The target was a bacterial chorismate mutase: MKVIRGAITTENTREDIFKDTVILIEEIMRRNGLKKENLISIFFSATKDLTAAYPAEAVRKEMEFDDVPMMCFQEMEVNGSLPKCIRVAIFTNIDEKQEVKHVYLKEAKNLRPDLA

The starting binder was a nanobody, numbered sequentially along its chain: EVQLQESGGGLVQAGGSLRLSCAASGSDLHVIRMGWYRQAPGKQREVVAVIYSWEDPYYVDSVKGRFTISRDNAKNTVYLQMNSLKPEDTAVYYCNVVAFSGGRTEEWGKGTLVTVSS

Structure prediction before any mutation:
């Protein structure tokens, strides 16, 4: 089992949250060669300034991930942290020996400049 | 607004091949799903093939092994390679695209006629 992480920044509208969440998940899946059956569960966090939609709803509705358990959390409020940020951890059934590629997009690249 | 450009239809003899193509364009476009549907005279529109970036393509049973769907994400273009065509494949073929472009939208092409003669 391997856990893959990612993040993306967005704007506080339902449309932007949906679009940017789908972009993040698609890119994680593409870079890691994932298919839907590889996904055990998906956990999101969103910063306090993102209130217009649930990232999990975007994935469930737009990617039809009906059988993948998902949960959304509010991210810790930390001074100086990156605003308007959706973070994700994807639990997968891929081989332990497989190298994983964590994905940080838009302004979230600043969280892991070593992974760019 | 998303615009679709379809091409590749026509008249072909049974056993022949055709390749359909559909390019999606639009402002700030991100394509989620692309597919091909068809409608024969007197029948309801039916799915032929659908492709996402994260799953194996879906095909209706009647075309499995003969048709291949593929997509070029850089060009936002979907293709349907149709081999071993049969007269019962005669229909108007419609491109279908689900995408974000300012908001979520689902678009249909105007259709391209495929006629397979015996």
């Amino acid at each position: 089992m391997k856990v893959i992480r990612g993040a993306i920044t967005t704007e506080n509208t339902r449309e932007d949250i949906f679009k940017d969440t789908v972009i993040l998940i698609e890119e994680i899946m593409r870079r890691n060669g994932l298919k839907k059956e590889n996904l055990i569960s998906i956990f999101f966090s969103a910063t306090k300034d993102l209130t217009a939609a649930y990232p999990a709803e975007a994935v469930r509705k737009e990617m039809e991930f009906d059988d993948v358990p998902m949960m959304c959390f509010q991210e810790m409020e930390v001074n100086g942290s990156l605003p308007k940020c959706i973070r994700v951890a994807i639990f997968t059934n891929i081989d332990e020996k497989q190298e994983v590629k964590h994905v940080y997009l838009k302004e979230a690249k600043n969280l892991r400049p070593d992974l760019a | 607004e998303v615009q679709l450009q379809e091409s590749g239809g026509g008249l072909v003899q049974a056993g022949g091949s055709l390749r359909l193509s559909c390019a999606a364009s639009g402002s700030d476009l991100h394509v989620i799903r692309m597919g091909w549907y068809r409608q024969a005279p007197g029948k309801q529109r039916e799915v032929v093939a659908v492709i996402y970036s994260w799953e194996d393509p879906y095909y209706v049973d009647s075309v499995k092994g003969r048709f291949t769907i593929s997509r070029d994400n850089a060009k936002n273009t979907v293709y349907l390679q149709m081999n071993s065509l049969k007269p019962e494949d005669t229909a108007v073929y419609y491109c279908n695209v689900v995408a974000f472009s300012g908001g979520r939208t689902e678009e249909w092409g105007k259709g391209t006629l495929v006629t397979v003669s015996s």

Every structure described here, and every gain or loss in binding, was a computational estimate rather than a measurement.

## Step 1: positions 30 and 100

The binder received His30→Tyr in CDR1 and Phe100→Trp in CDR3. His30 had rested on the target's Ile23 and hydrogen-bonded to Glu26, while Phe100 lay against the target's Phe18, Lys19, Val22 and Glu62. The pair was predicted to reduce affinity, so the starting design remained the reference, the best so far. The variant had no reliable pose, leaving no way to tell whether either larger ring, or their combination, was responsible.

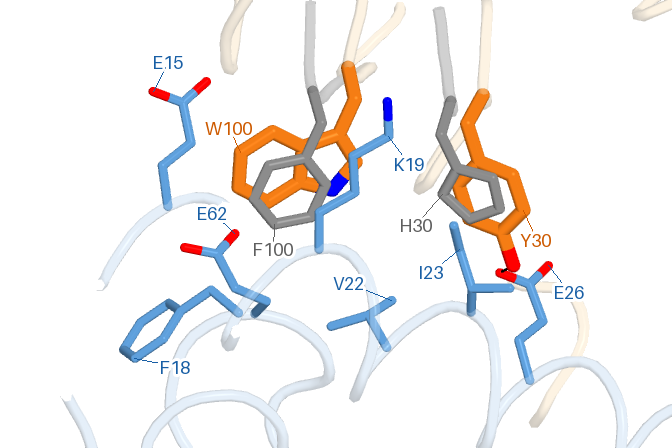
His30→Tyr and Phe100→Trp near target Phe18, Ile23, Glu26 and Glu62, with old side chains gray, new ones orange and target residues blue. Only one of the repeated predictions is pictured each time, with dashes for its possible hydrogen bonds; the discussion ignores those that don't recur across predictions.

## Step 2: positions 30 and 54

His30→Tyr, at the contact with target Ile23 and Glu26, was now paired with Trp54→Gln in CDR2. The tryptophan had packed against the target's Glu26, Met29, Met63 and Phe65. Given these replacements, the model expected diminished binding, and the reference stood. The binder could not be placed with confidence, but a polar glutamine would plausibly cover that largely hydrophobic patch less well than an indole.

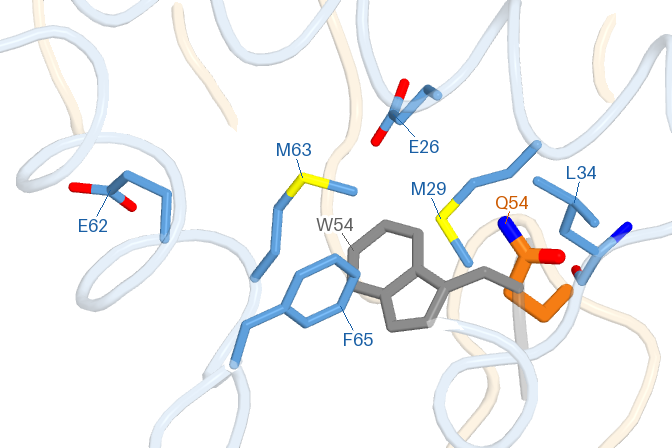
Trp54→Gln near target Met29, Met63 and Phe65, with the variant laid onto the reference pose.

## Step 3: positions 31 and 32

Val31→Asn and Ile32→Asn changed neighbors in CDR1. Both had grazed target Glu26, and Ile32 also brushed Glu62. In predicted binding, this was a long way behind the reference and was dropped. No dependable pose emerged. Such faint contacts hardly explained the loss; perhaps the branched hydrophobic side chains had supported the loop's shape.

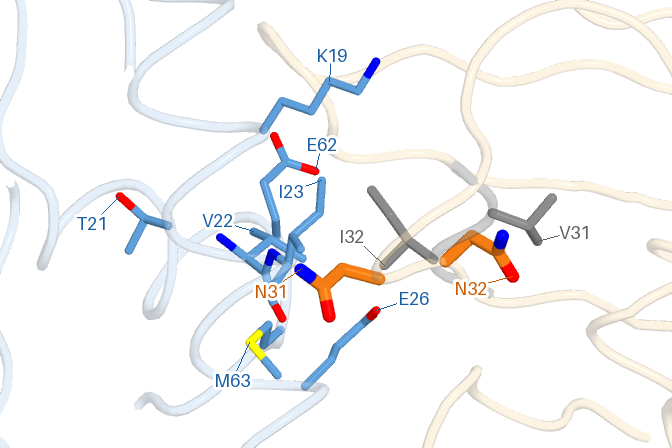
Val31→Asn and Ile32→Asn near target Val22, Glu26 and Glu62, overlaid on the reference pose.

## Step 4: positions 32 and 100

Ile32→Phe enlarged a residue at the fringe of target Glu26 and Glu62, while Phe100→Ser removed the ring lying on target Phe18, Lys19, Val22 and Glu62. Adding these to the binder was expected to make binding much weaker, and neither was kept. The pose was uncertain. Serine probably left the hydrophobic surface uncovered, though the new phenylalanine may also have fitted poorly.

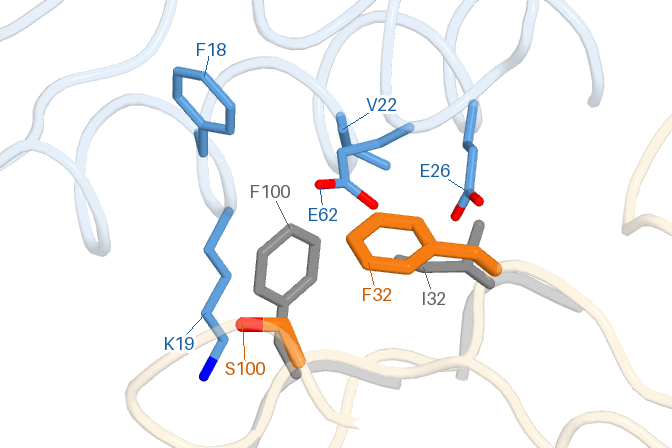
Ile32→Phe and Phe100→Ser near target Phe18, Val22 and Glu62, superposed on the reference pose.

## Step 5: positions 54 and 100

Trp54→Val and Phe100→Glu replaced the rings that covered the target's Met29, Met63 and Phe65 on one side and Phe18 and Val22 on the other. Computed binding deteriorated sharply, leaving the reference in place. There was no trustworthy pose to inspect. Valine presumably lacked the reach of tryptophan, and glutamate would have brought negative charge close to target Glu62.

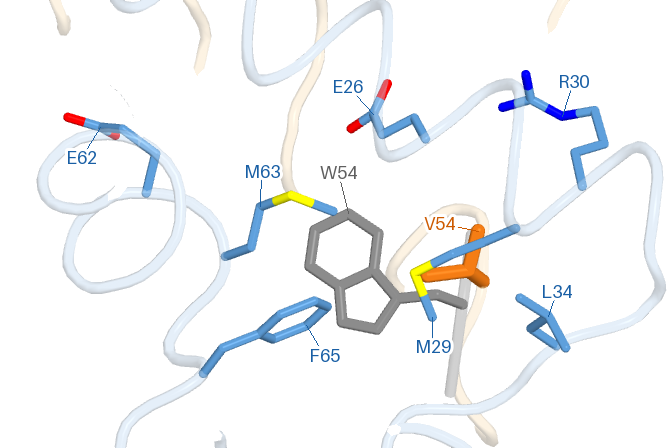
Trp54→Val near target Met29, Met63 and Phe65, with the variant set onto the reference pose.

## Step 6: positions 52 and 100

Tyr52→Gly removed a CDR2 side chain that hydrogen-bonded to target Glu64, and Phe100→Tyr added a hydroxyl to the ring against target Phe18 and Val22. The prediction classed the pair as affinity-reducing, and it was set aside. The binding arrangement was unresolved. The lost hydrogen bond or a more flexible CDR2 could have been the cause, so this said little about tyrosine at 100.

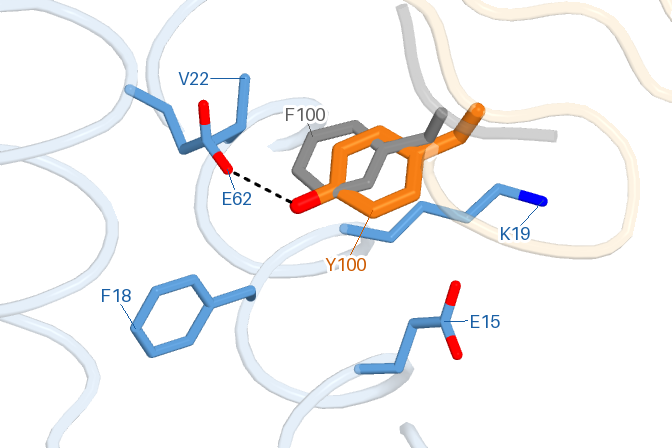
Phe100→Tyr near target Phe18, Lys19, Val22 and Glu62.

## Step 7: positions 33 and 52

Arg33→Asn changed a CDR1 residue with no steady hold on the target, and Tyr52→Phe took the hydroxyl from the partner of target Glu64. With both, the model expected greatly diminished binding, so the reference was unchanged. No pose was convincing. Losing the hydrogen bond may have mattered, as might removing a positive charge near an acidic surface.

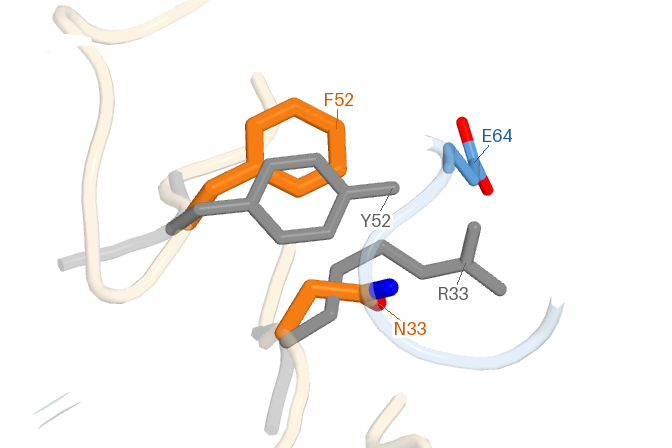
Arg33→Asn and Tyr52→Phe with target Glu64, overlaid on the reference pose.

## Step 8: positions 103 and 104

Gly103→Leu and Arg104→Ala both fell in CDR3. The glycine had only skimmed target Glu15, whereas the arginine lay against target Glu62 and formed a salt bridge with it. In modelled binding, the pair was a large setback and was discarded. It gave no reliable pose. Alanine could not have kept the salt bridge, and leucine may have restricted a loop conformation that glycine allowed.

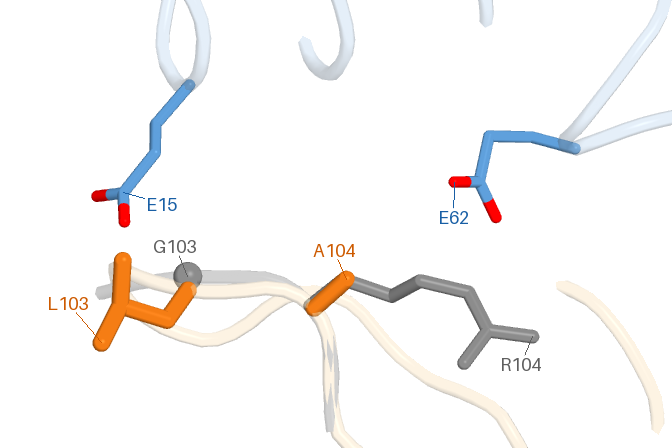
Gly103→Leu and Arg104→Ala near target Glu15 and Glu62, superposed on the reference pose.

## Step 9: positions 30 and 55

His30→Tyr, again at target Ile23 and Glu26, came with Glu55→Lys in CDR2, where the glutamate had lightly touched target Lys36. Adding these replacements was predicted to make binding much tighter, and the variant became the reference.

Tyr30 preserved the histidine's contacts and also packed against Glu26. Lys55 formed a salt bridge with target Glu64. Binder Trp54 gave up Glu26 but gained packing on target Lys36 and Glu64 and a main-chain hydrogen bond with Lys36, while binder Asp56 lost its salt bridge to target Lys35. The charge reversal probably suited the acidic neighborhood and helped reseat CDR2. Tyr30 had also appeared in two losing variants, but its own contribution was never isolated.

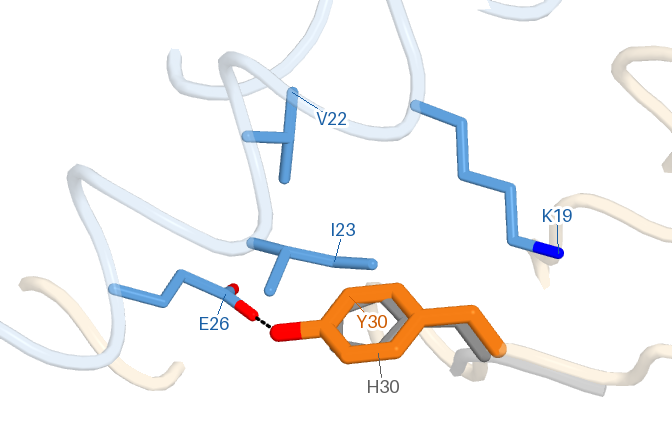
His30→Tyr near target Lys19, Val22, Ile23 and Glu26.

## Step 10: positions 28 and 100

Asp28→Ser changed a CDR1 residue that held target Lys19 through a salt bridge and a backbone hydrogen bond. Phe100→Asn replaced the ring on target Phe18, Lys19, Val22 and Glu62. Predicted binding fell steeply, and the reference was retained. The model settled on no clear pose. Giving up both the charge pair and the aromatic packing likely loosened the grip around Lys19.

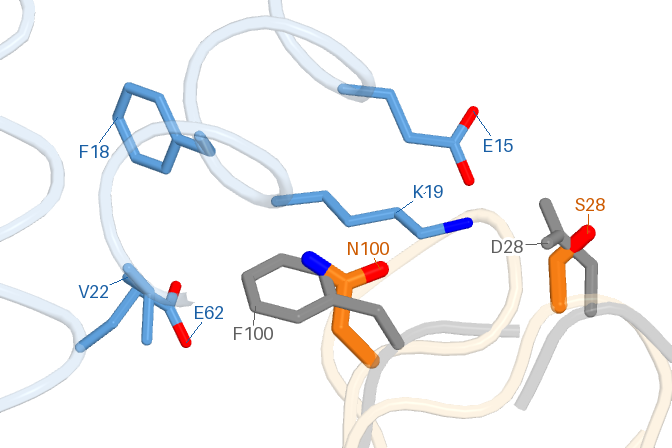
Asp28→Ser and Phe100→Asn near target Phe18, Lys19 and Val22.

## Step 11: positions 32 and 100

Ile32→Leu reshaped a side chain that just reached target Glu26 and Glu62, and Phe100→Trp enlarged the ring on target Phe18, Lys19, Val22 and Glu62. The pair was computed to enhance affinity and was carried forward as the reference.

Leu32 now packed on Glu62. Trp100 kept the phenylalanine's partners and added packing and a hydrogen bond with target Glu15, which the backbone of binder Arg104 also engaged. Binder Asp28 lost its backbone bond to Lys19, and Trp54 its packing on target Glu64. An indole offers both a broad face and a hydrogen-bond donor, which seemed apt for a hydrophobic patch edged with glutamates. Since Tyr30 and Trp100 had fared poorly together in step 1, their effect apparently depended on the surrounding residues.

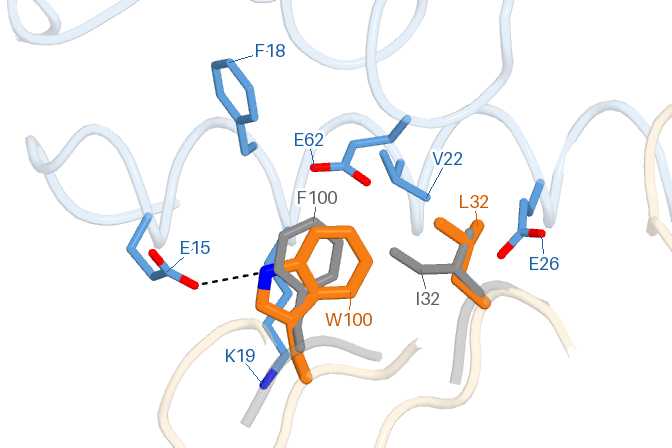
Ile32→Leu and Phe100→Trp near target Glu15, Phe18, Val22 and Glu62.

## Step 12: positions 54 and 100

The replacements were Trp54→Met and Trp100→His. Trp54 had covered target Met29, Lys36, Met63 and Phe65 and hydrogen-bonded to the backbones of Lys36 and Met63; Trp100 had spanned target Glu15, Phe18, Lys19, Val22 and Glu62. The model expected severely diminished binding, so both tryptophans stayed.

Met54 reached target Glu26 and Arg30 but lost the packing on Lys36 and Phe65 and the bond to Met63. His100 hydrogen-bonded to Glu15 and Glu62 but left Phe18 and Val22. The salt bridge to target Glu64 passed from binder Lys55 to Arg33. The new polar contacts apparently could not repay the lost hydrophobic coverage.

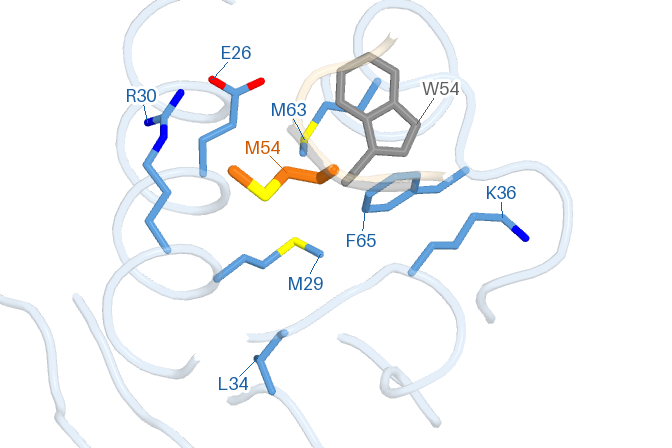
Trp54→Met near target Met29, Arg30, Lys36, Met63 and Phe65.

## Step 13: positions 32 and 33

Leu32→Gly removed the side chain resting on target Glu62, and Arg33→Trp put a bulky ring at a position with no persistent target contact. In expected binding, this fell far short of the reference and was not kept. The pose was poorly defined. Glycine may have left a gap and loosened CDR1, or tryptophan may have crowded its neighbors.

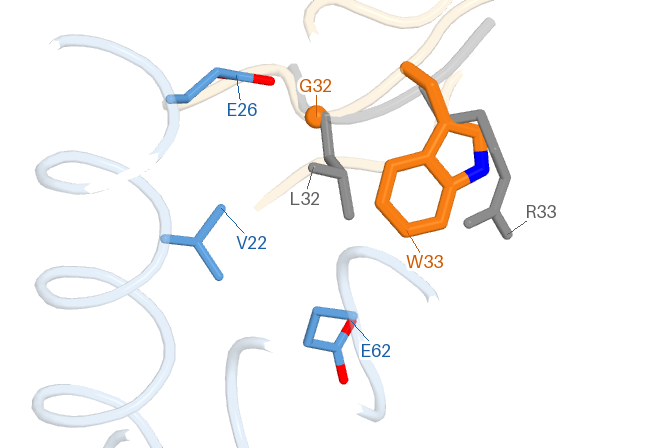
Leu32→Gly and Arg33→Trp near target Val22, Glu26 and Glu62.

## Step 14: positions 32 and 52

Leu32→Asn changed the same contact with target Glu62, alongside Tyr52→Leu, where the tyrosine by now only grazed target Glu64. These were predicted to make binding far weaker, and the reference held.

Asn32 hydrogen-bonded to target Glu26 but no longer packed on Glu62. Leu52 made no lasting contact, and binder Trp100 lost its bond to target Glu15. A hydrogen bond from position 32 may have been a poor exchange for packing, although Tyr52 could also have been supporting CDR2.

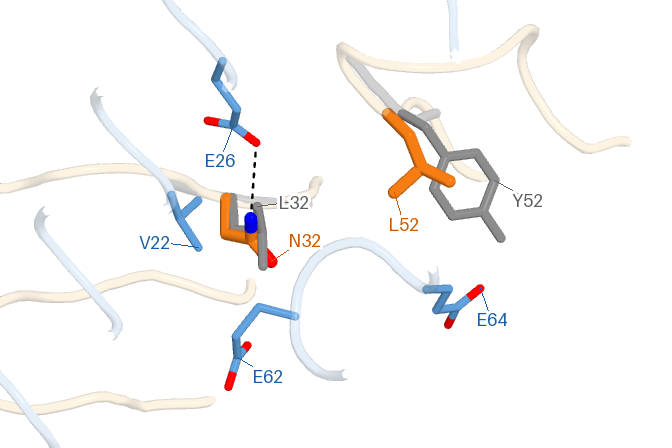
Leu32→Asn and Tyr52→Leu near target Glu26, Glu62 and Glu64.

## Step 15: positions 32 and 33

Leu32→His altered the residue lying on target Glu62, and Arg33→Leu altered its neighbor, which had no stable target contact. Modelled binding improved, and this became the reference.

His32 packed on target Val22 and Glu62 and hydrogen-bonded to Glu26, Glu62 and the Glu62 backbone. Leu33 made no steady contact, while binder Trp54 gained packing and a hydrogen bond with target Glu64. The compact imidazole seemed to combine leucine's packing with asparagine's polarity, though an indirect contribution from Leu33 could not be excluded. The arginine's charge was evidently dispensable in this setting.

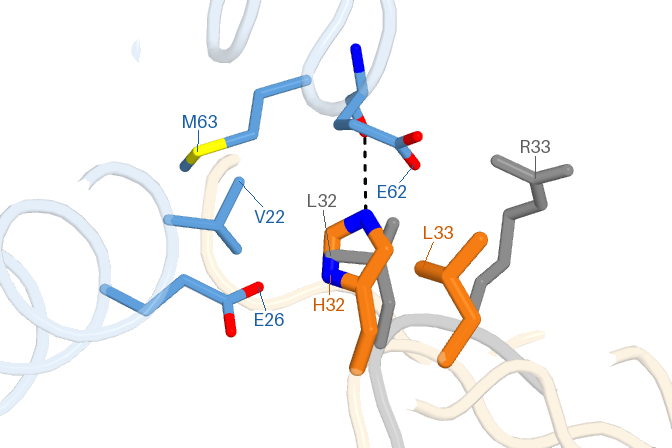
Leu32→His and Arg33→Leu near target Val22, Glu26, Glu62 and Met63.

## Step 16: positions 30 and 56

Tyr30→Asn shortened the residue that packed on target Ile23 and Glu26 and hydrogen-bonded to the latter. Asp56→Leu changed a CDR2 residue in marginal contact with target Lys35. The pair was predicted to be strongly affinity-reducing and was dropped. No secure pose was found. Asparagine probably could not match the ring's coverage, and leucine may have sat poorly beside a lysine.

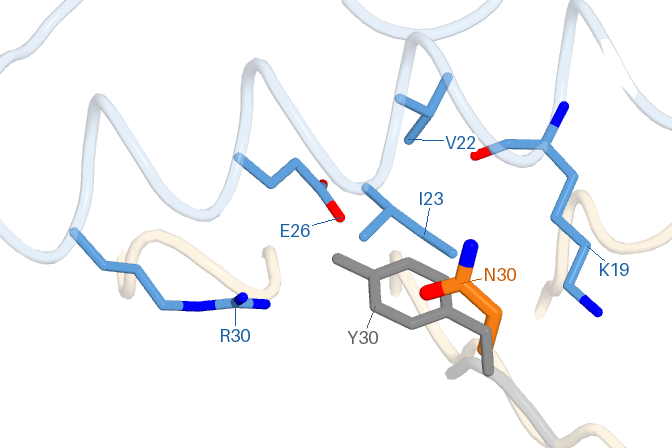
Tyr30→Asn near target Ile23 and Glu26, with the variant laid onto the reference pose.

## Step 17: positions 30 and 55

Tyr30→Arg replaced the ring on target Ile23 and Glu26, and Lys55→Arg replaced the salt-bridge partner of target Glu64. Given both, the model expected much poorer binding, and the reference stayed.

Arg30 kept Ile23 and formed salt bridges with target Glu26 and Glu27, but Arg55 lost Glu64 and merely brushed target Lys35. Packing was also lost between binder His32 and target Val22, binder Ser53 and target Glu26, and binder Trp54 and target Lys36. Complementary charge seemed insufficient when the surrounding fit loosened.

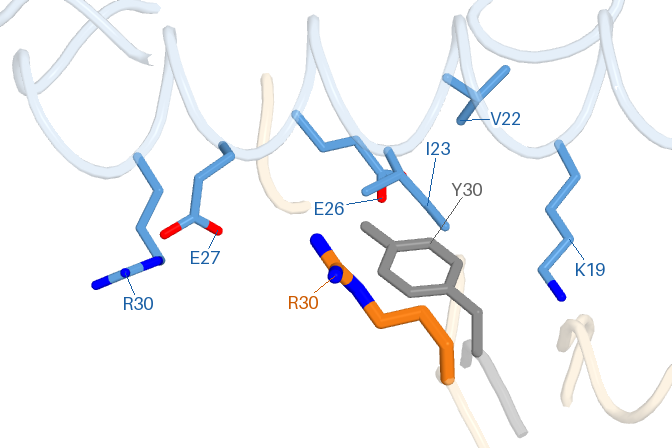
Tyr30→Arg near target Ile23, Glu26 and Glu27.

## The resulting design

The best design came from step 15 and carried His30→Tyr, Ile32→His, Arg33→Leu, Glu55→Lys and Phe100→Trp. Its modelled interface was confident, and it was predicted to bind far better than the start.

Its sequence was: EVQLQESGGGLVQAGGSLRLSCAASGSDLYVHLMGWYRQAPGKQREVVAVIYSWKDPYYVDSVKGRFTISRDNAKNTVYLQMNSLKPEDTAVYYCNVVAWSGGRTEEWGKGTLVTVSS

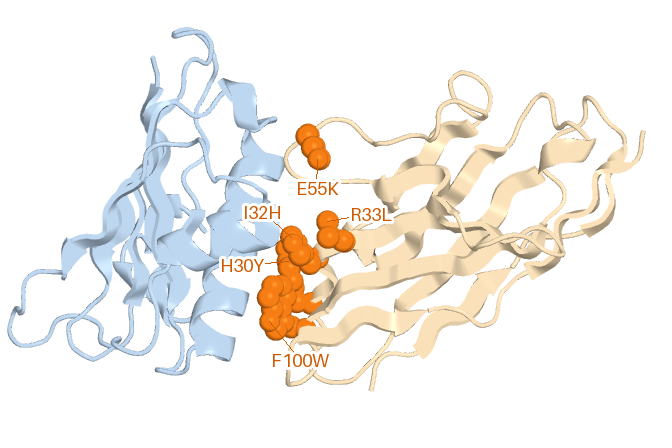
The whole final complex, with the target pale blue, the binder pale orange and side chains that differ from the start as orange spheres.

The predictions favored large aromatic side chains on two hydrophobic patches: binder Trp54 over target Met29, Met63 and Phe65, and binder Trp100 over target Phe18 and Val22. Between them, they favored rings that both packed and hydrogen-bonded, with binder Tyr30 at target Ile23 and Glu26 and binder His32 between target Glu26 and Glu62. Binder Ser53 also engaged Glu26. Well-placed charge pairs completed the interface, joining binder Asp28, Lys55 and Arg104 to target Lys19, Glu64 and Glu62, respectively.

The predictions disfavored variants with smaller or more polar residues in place of the aromatics at binder positions 54 and 100, with glycine or asparagine at 32, without Tyr52, or with arginines at 30 and 55. Because replacements always came in pairs, these preferences were inferences, but they pointed to a target that favored hydrogen bonds and salt bridges added to close packing rather than traded for it.